# Side-chain swaps in a minibinder against an HrcA DNA-binding domain protein

The target is the winged helix-turn-helix transcription repressor HrcA DNA-binding domain-containing protein from Bacillota.

Target sequence: MIKSAIEQQKYNEPSKANILKVYDEIEKNQIIGTKEIKEILDCSPSTARAVMTKLRDMKVVKAVNGKGKGKYVFIE

Starting binder sequence: SEVEDLLIDAADELAEAAKKAEDSSLFLRVISIADQALIASDNGDYRRSDTLIREAVRLARGAYKRGDPSYSPALRLLERAAVASPRQLRRNQ

Predicted complex (target, then binder):
């Protein structure tokens, strides 16, 4: 599902690779925030937030309540 | 580290608040400062991180006192970072 969603986007290849790496390394039902993305990609916090924005725009993640802002899980 | 986790969470709160704001310019400025503090901490520059955390607190607190409650969640996290930051600096001297 995410690979199909990514192919429909105009993202450049490094951005697609970043998104795929996050998807591949996040465990099922693991909560995803800026910290997790930053650690997975070894990137700046601004890059990590940009990746999260892309995941949200593709509608492949849903918000997690009660954990503060900016926390998501991948949609099955 | 505790300081880094708090900075990440504070910046995330500010980013969410910024999406709802008619004028997000101050939110974005505080986010930038928090991110620089995080990067400084990641690089072991704990004095610079501490300075940046104090500046982020000053700006967020100012906005909160001027009547913008949307800064409250981030401000509380930044204040906790400001408490933890001197301890981080001492441990790494």

All structures and outcomes here are computed predictions, judged at the binding interface rather than measured.

## p.Glu16Gln and p.Leu38Glu

How does a mutant with glutamine at 16 and glutamate at 38 compare with the parent sequence, meaning the best binder so far?

Prediction: It ranks about the same, so neither swap is kept. In helix 1, position 16 loses its salt bridge to target Arg56, while Glu38 in helix 2 gains one to target Lys38. Elsewhere, binder Asp12 pairs with target Arg49, but binder Asp9 and Glu13 release target Lys71 and Lys69. Gains and losses may cancel.

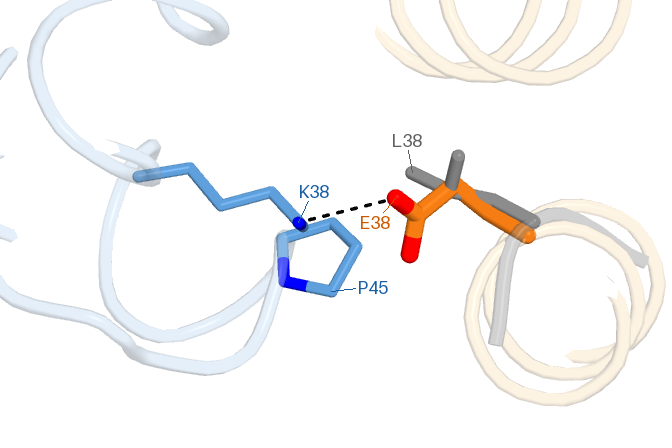
The p.Leu38Glu swap, with the old side chain gray, the new one orange, and target Lys38 and Pro45 blue. In every panel, a dashed line is a polar contact in that particular model; only those that persist from model to model count as bonds in the text.

## p.Ile8Gly

What happens when binder Ile8, in helix 1, becomes glycine?

Prediction: The effect is strongly negative. Ile8 rests against target Thr34 and Lys35, and the mutant cannot be placed reliably on the target. Glycine removes that nonpolar surface and may also loosen the helix.

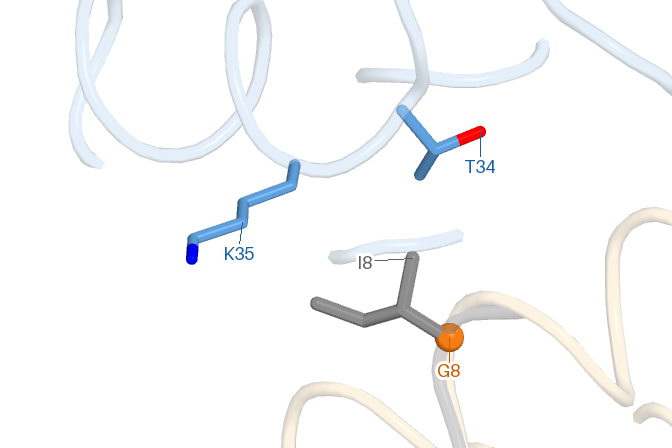
The p.Ile8Gly swap on the parent's pose, with target Thr34 and Lys35.

## p.Asp35His and p.Ile39His

What if histidines replace Asp35 and Ile39 in binder helix 2?

Prediction: The mutant ranks far worse. Both original residues touch target Pro45, and Asp35 forms a salt bridge with target Arg49. With these bulky, mostly neutral rings, no dependable complex emerges, though neither swap can be blamed alone.

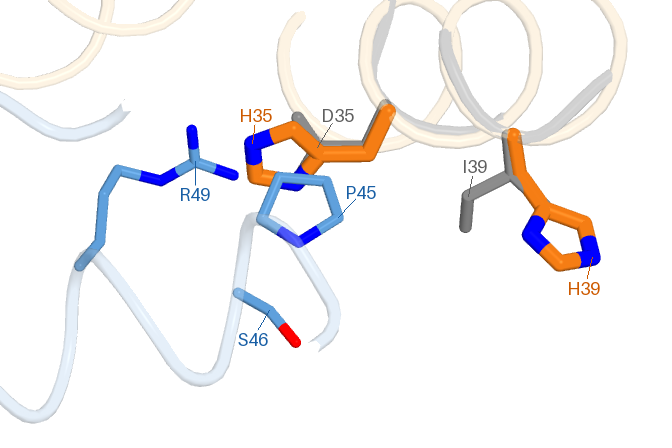
The p.Asp35His and p.Ile39His swaps on the parent's pose, with target Pro45, Ser46 and Arg49.

## p.Asp5Asn

How does asparagine fare in place of Asp5 in binder helix 1?

Prediction: It ranks worse. Asn5 still lies against target Lys35 but loses aspartate's salt bridge to it. The two side chains are similar in size, which suggests that the charge matters.

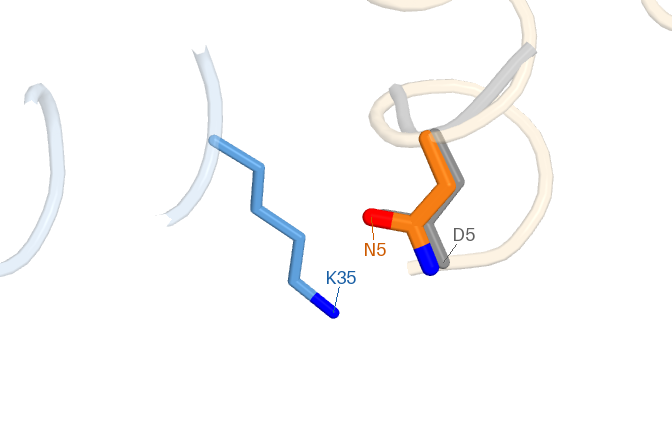
The p.Asp5Asn swap beside target Lys35.

## p.Glu16Asp

What does shortening binder Glu16 to aspartate do?

Prediction: The effect is roughly neutral, and the parent sequence stays. The salt bridge moves from target Arg56 to target Lys69, whose backbone loses a hydrogen bond with binder Glu13. One basic partner seems to substitute for the other.

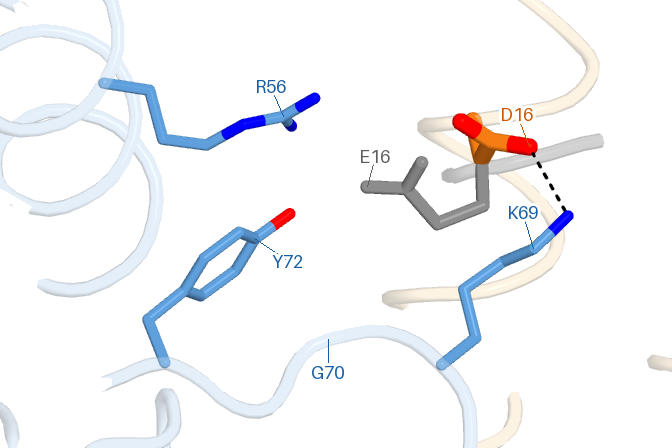
The p.Glu16Asp swap with target Arg56, Lys69, Gly70 and Tyr72.

## p.Asp35Ala

What if binder Asp35 is trimmed to alanine?

Prediction: This mutant ranks far worse, and its placement is uncertain. Alanine suits helices, but a methyl group cannot pair with target Arg49, so the missing carboxylate is the likely cause.

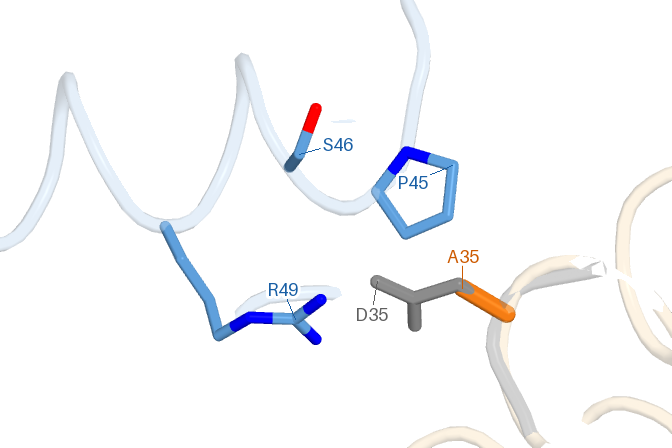
The p.Asp35Ala swap on the parent's pose, with target Pro45, Ser46 and Arg49.

## p.Ile8Glu

How does glutamate compare with the binder's Ile8?

Prediction: It has a large negative effect, leaving no trustworthy binding arrangement. Although target Lys35 is positive, this spot against Thr34 and Lys35 appears to need nonpolar bulk, which neither glutamate nor glycine supplies well.

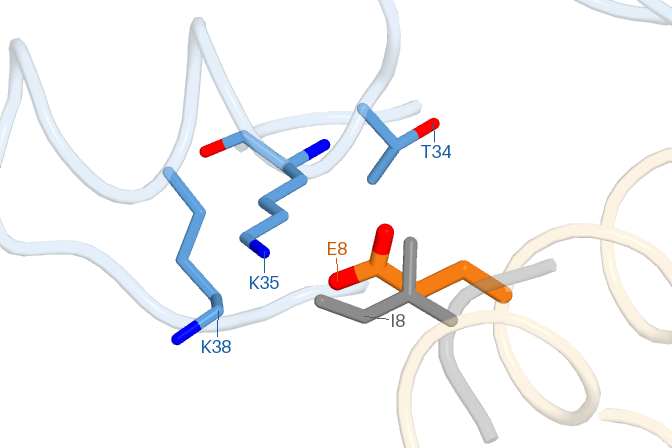
The p.Ile8Glu swap with target Thr34, Lys35 and Lys38.

## p.Asp35Trp

What follows from putting tryptophan at binder position 35?

Prediction: The mutant ranks far worse, with no convincing fit to the target. The large ring cannot reproduce aspartate's salt bridge to target Arg49 and may crowd target Pro45.

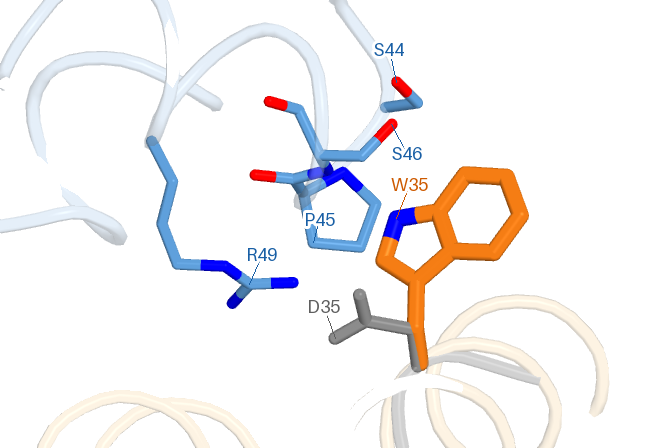
The p.Asp35Trp swap on the parent's pose, with target Ser44, Pro45, Ser46 and Arg49.

## p.Ala11Asp and p.Glu16Asn

What if binder helix 1 takes aspartate at 11 and asparagine at 16?

Prediction: The effect is strongly negative, and the docking becomes unreliable. Ala11 only grazes target Arg49, so aspartate may lack room there, while Asn16 lacks the charge that pairs Glu16 with target Arg56. Their contributions cannot be separated.

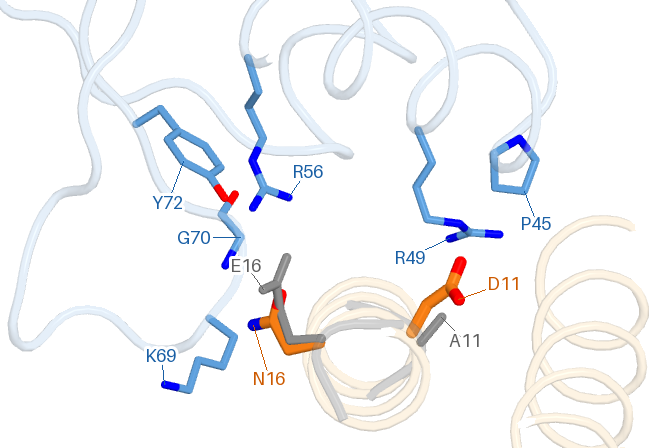
The p.Ala11Asp and p.Glu16Asn swaps on the parent's pose, with target residues including Arg49, Arg56 and Lys69.

## p.Glu13Tyr and p.Asn92Arg

How does the binder fare with tyrosine at 13, in helix 1, and arginine at 92, in helix 4?

Prediction: It ranks better and becomes the parent sequence. Tyr13 gives up glutamate's hydrogen bond to the backbone of target Lys69, but lies against Gly68 as well as Lys69. A flat ring plausibly suits this glycine-rich loop. Position 92 has no lasting target contact either way, though this mutant alone cannot apportion the credit.

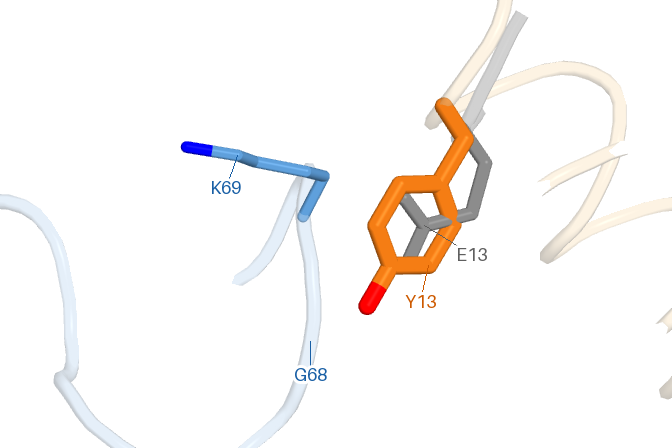
The p.Glu13Tyr swap beside target Gly68 and Lys69.

## p.Asp35Trp alongside Tyr13 and Arg92

What does tryptophan at 35 do in this parent sequence?

Prediction: Again the effect is large and negative, with no reliable placement. The swaps elsewhere apparently cannot replace the pairing of binder Asp35 with target Arg49.

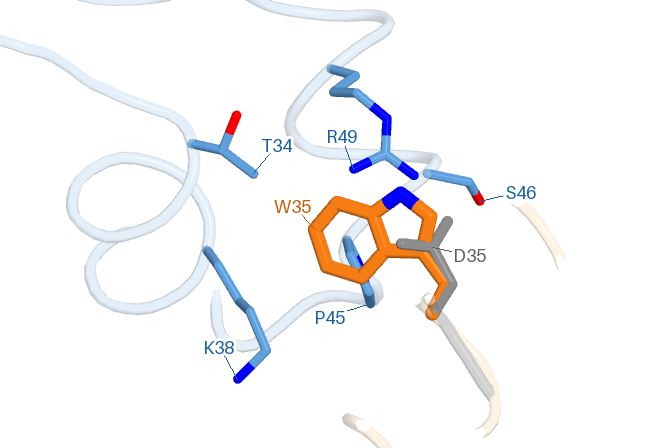
The p.Asp35Trp swap on the parent's pose, with target residues including Pro45 and Arg49.

## p.Arg92Asn

What happens when binder Arg92 returns to asparagine?

Prediction: The effect is positive, and the swap is carried forward. Neither residue steadily touches the target, so contacts do not explain it. Tyr13 is now the only difference from the start, which shows that it improves the ranking by itself.

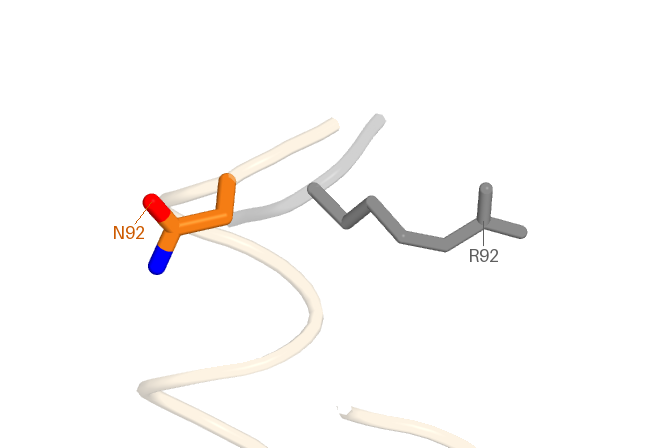
The p.Arg92Asn swap, with no target residue near enough to draw.

## p.Asp35Asn

How does asparagine compare with the binder's Asp35?

Prediction: It ranks far worse, and the modelled complex is doubtful. Asparagine keeps nearly the same shape without the charge, making this the clearest sign that the salt bridge to target Arg49 matters.

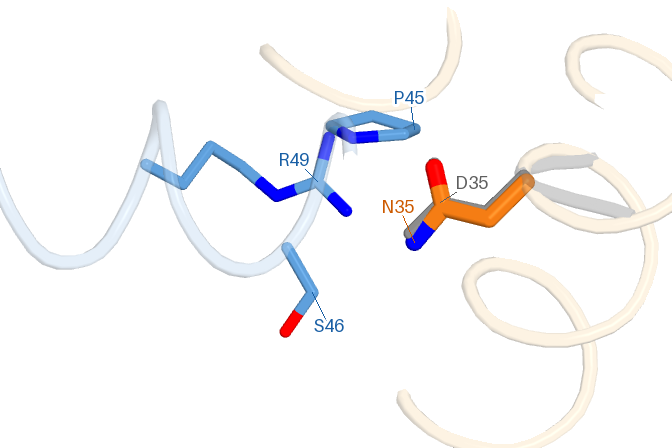
The p.Asp35Asn swap on the parent's pose, with target Pro45, Ser46 and Arg49.

## p.Leu38Val

What if Leu38, in binder helix 2, shrinks to valine?

Prediction: The mutant ranks better and takes over as the parent sequence. Val38 keeps leucine's contact with target Pro45 but no longer touches target Lys38, which now forms a salt bridge with binder Glu4. Binder Asp12 also pairs with target Arg49, and binder Asp5 settles against target Lys35. The smaller side chain may leave room for these contacts.

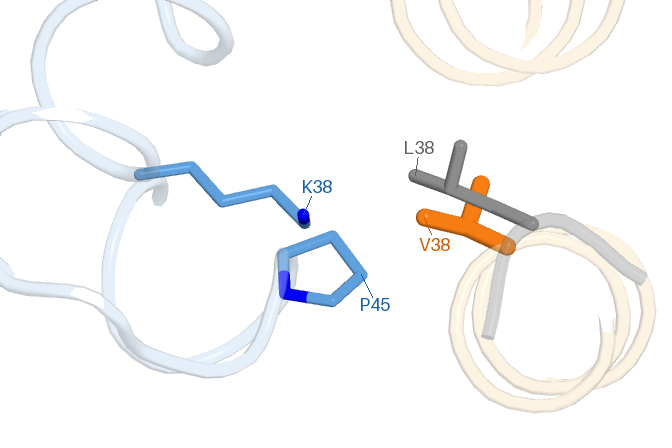
The p.Leu38Val swap beside target Lys38 and Pro45.

## p.Ile31Asp

What does aspartate do in place of Ile31 in binder helix 2?

Prediction: Its effect is strongly negative, and the binder finds no dependable position. Ile31 only brushes target Arg49, so direct contacts explain little. Aspartate may disturb the helix or its nonpolar packing.

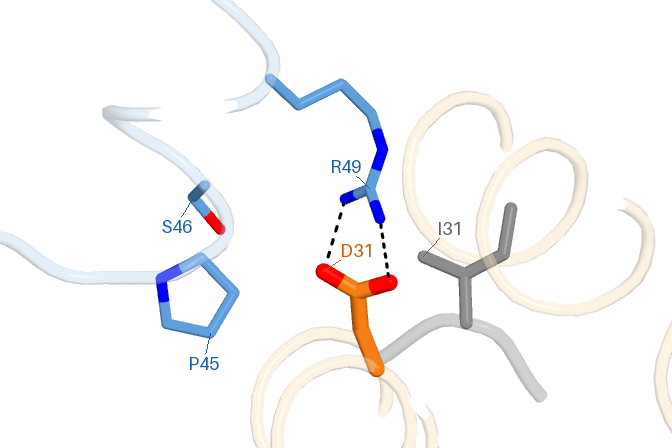
The p.Ile31Asp swap with target Pro45, Ser46 and Arg49.

## p.Glu16Asp alongside Tyr13 and Val38

How does aspartate at 16 fare in the current parent sequence?

Prediction: The ranking is essentially unchanged, and Glu16 stays. As before, the shorter acid keeps touching target Lys69 and pairs with it instead of target Arg56.

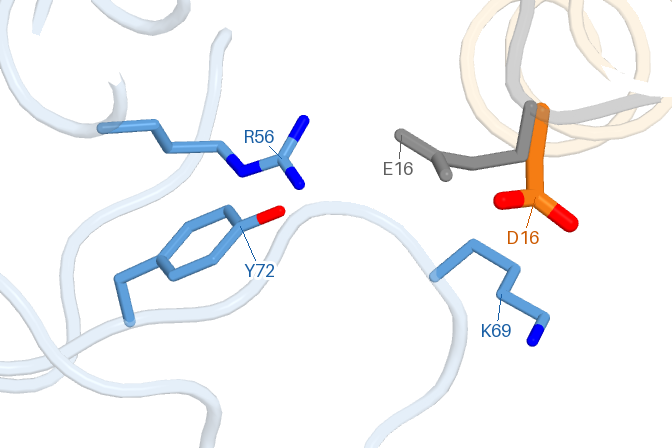
The p.Glu16Asp swap with target Arg56, Lys69 and Tyr72.

## p.Asp5Tyr

What if binder Asp5 becomes tyrosine?

Prediction: This mutant ranks far worse. Like asparagine, tyrosine keeps contact with target Lys35 but loses the salt bridge. Extra surface appears to be no substitute for charge here.

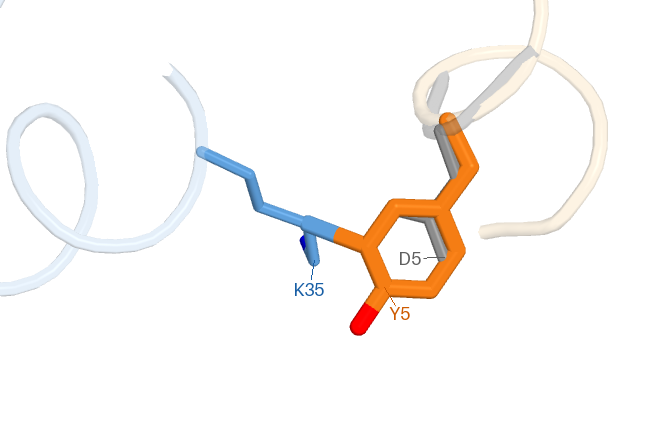
The p.Asp5Tyr swap beside target Lys35.

## p.Asp42Glu

What comes of lengthening Asp42, in binder helix 2, to glutamate?

Prediction: The effect is about neutral, so the swap is not kept. Glu42 preserves the salt bridge to target Lys38, while binder Glu4 loses its own. The two acids may compete for that lysine.

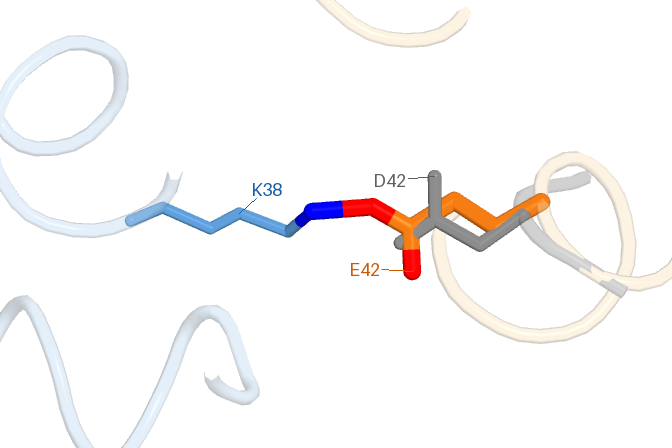
The p.Asp42Glu swap beside target Lys38.

## What this target wants from a binder

The best design carries p.Glu13Tyr and p.Leu38Val. It ranks far better than the start, and its interface is predicted with confidence.

Final binder sequence: SEVEDLLIDAADYLAEAAKKAEDSSLFLRVISIADQAVIASDNGDYRRSDTLIREAVRLARGAYKRGDPSYSPALRLLERAAVASPRQLRRNQ

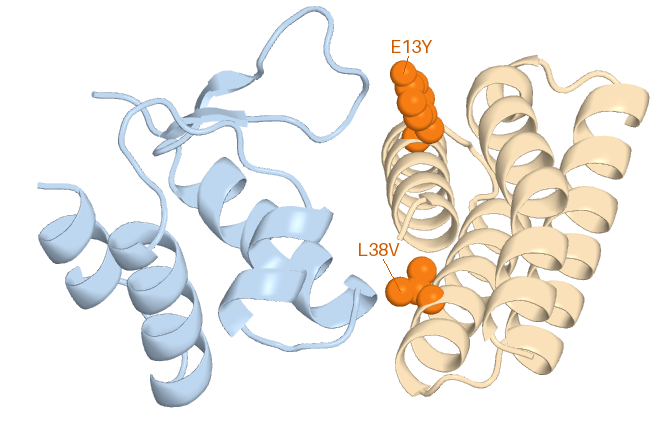
The final complex, with the target pale blue, the binder pale orange, and the changed side chains, Tyr13 and Val38, as orange spheres.

The predictions favor an acidic face on binder helices 1 and 2, matched to the target's lysines and arginines. The evidence is strongest for Asp35 opposite target Arg49 and Asp5 opposite target Lys35. Binder Glu4, Asp9, Asp12, Glu16 and Asp42 extend the network, and either acid serves at 16 and 42.

Among those charges, the predictions favor fitted, uncharged side chains: Ile8 against target Thr34 and Lys35, compact Val38 with Ile39 at target Pro45, and aromatic Tyr13 on the target's Gly68–Lys69 loop.

They disfavor removing the charge at binder position 5 or 35, stripping the side chain from 8, or putting an acid in place of Ile8 or Ile31, even with a basic target residue nearby.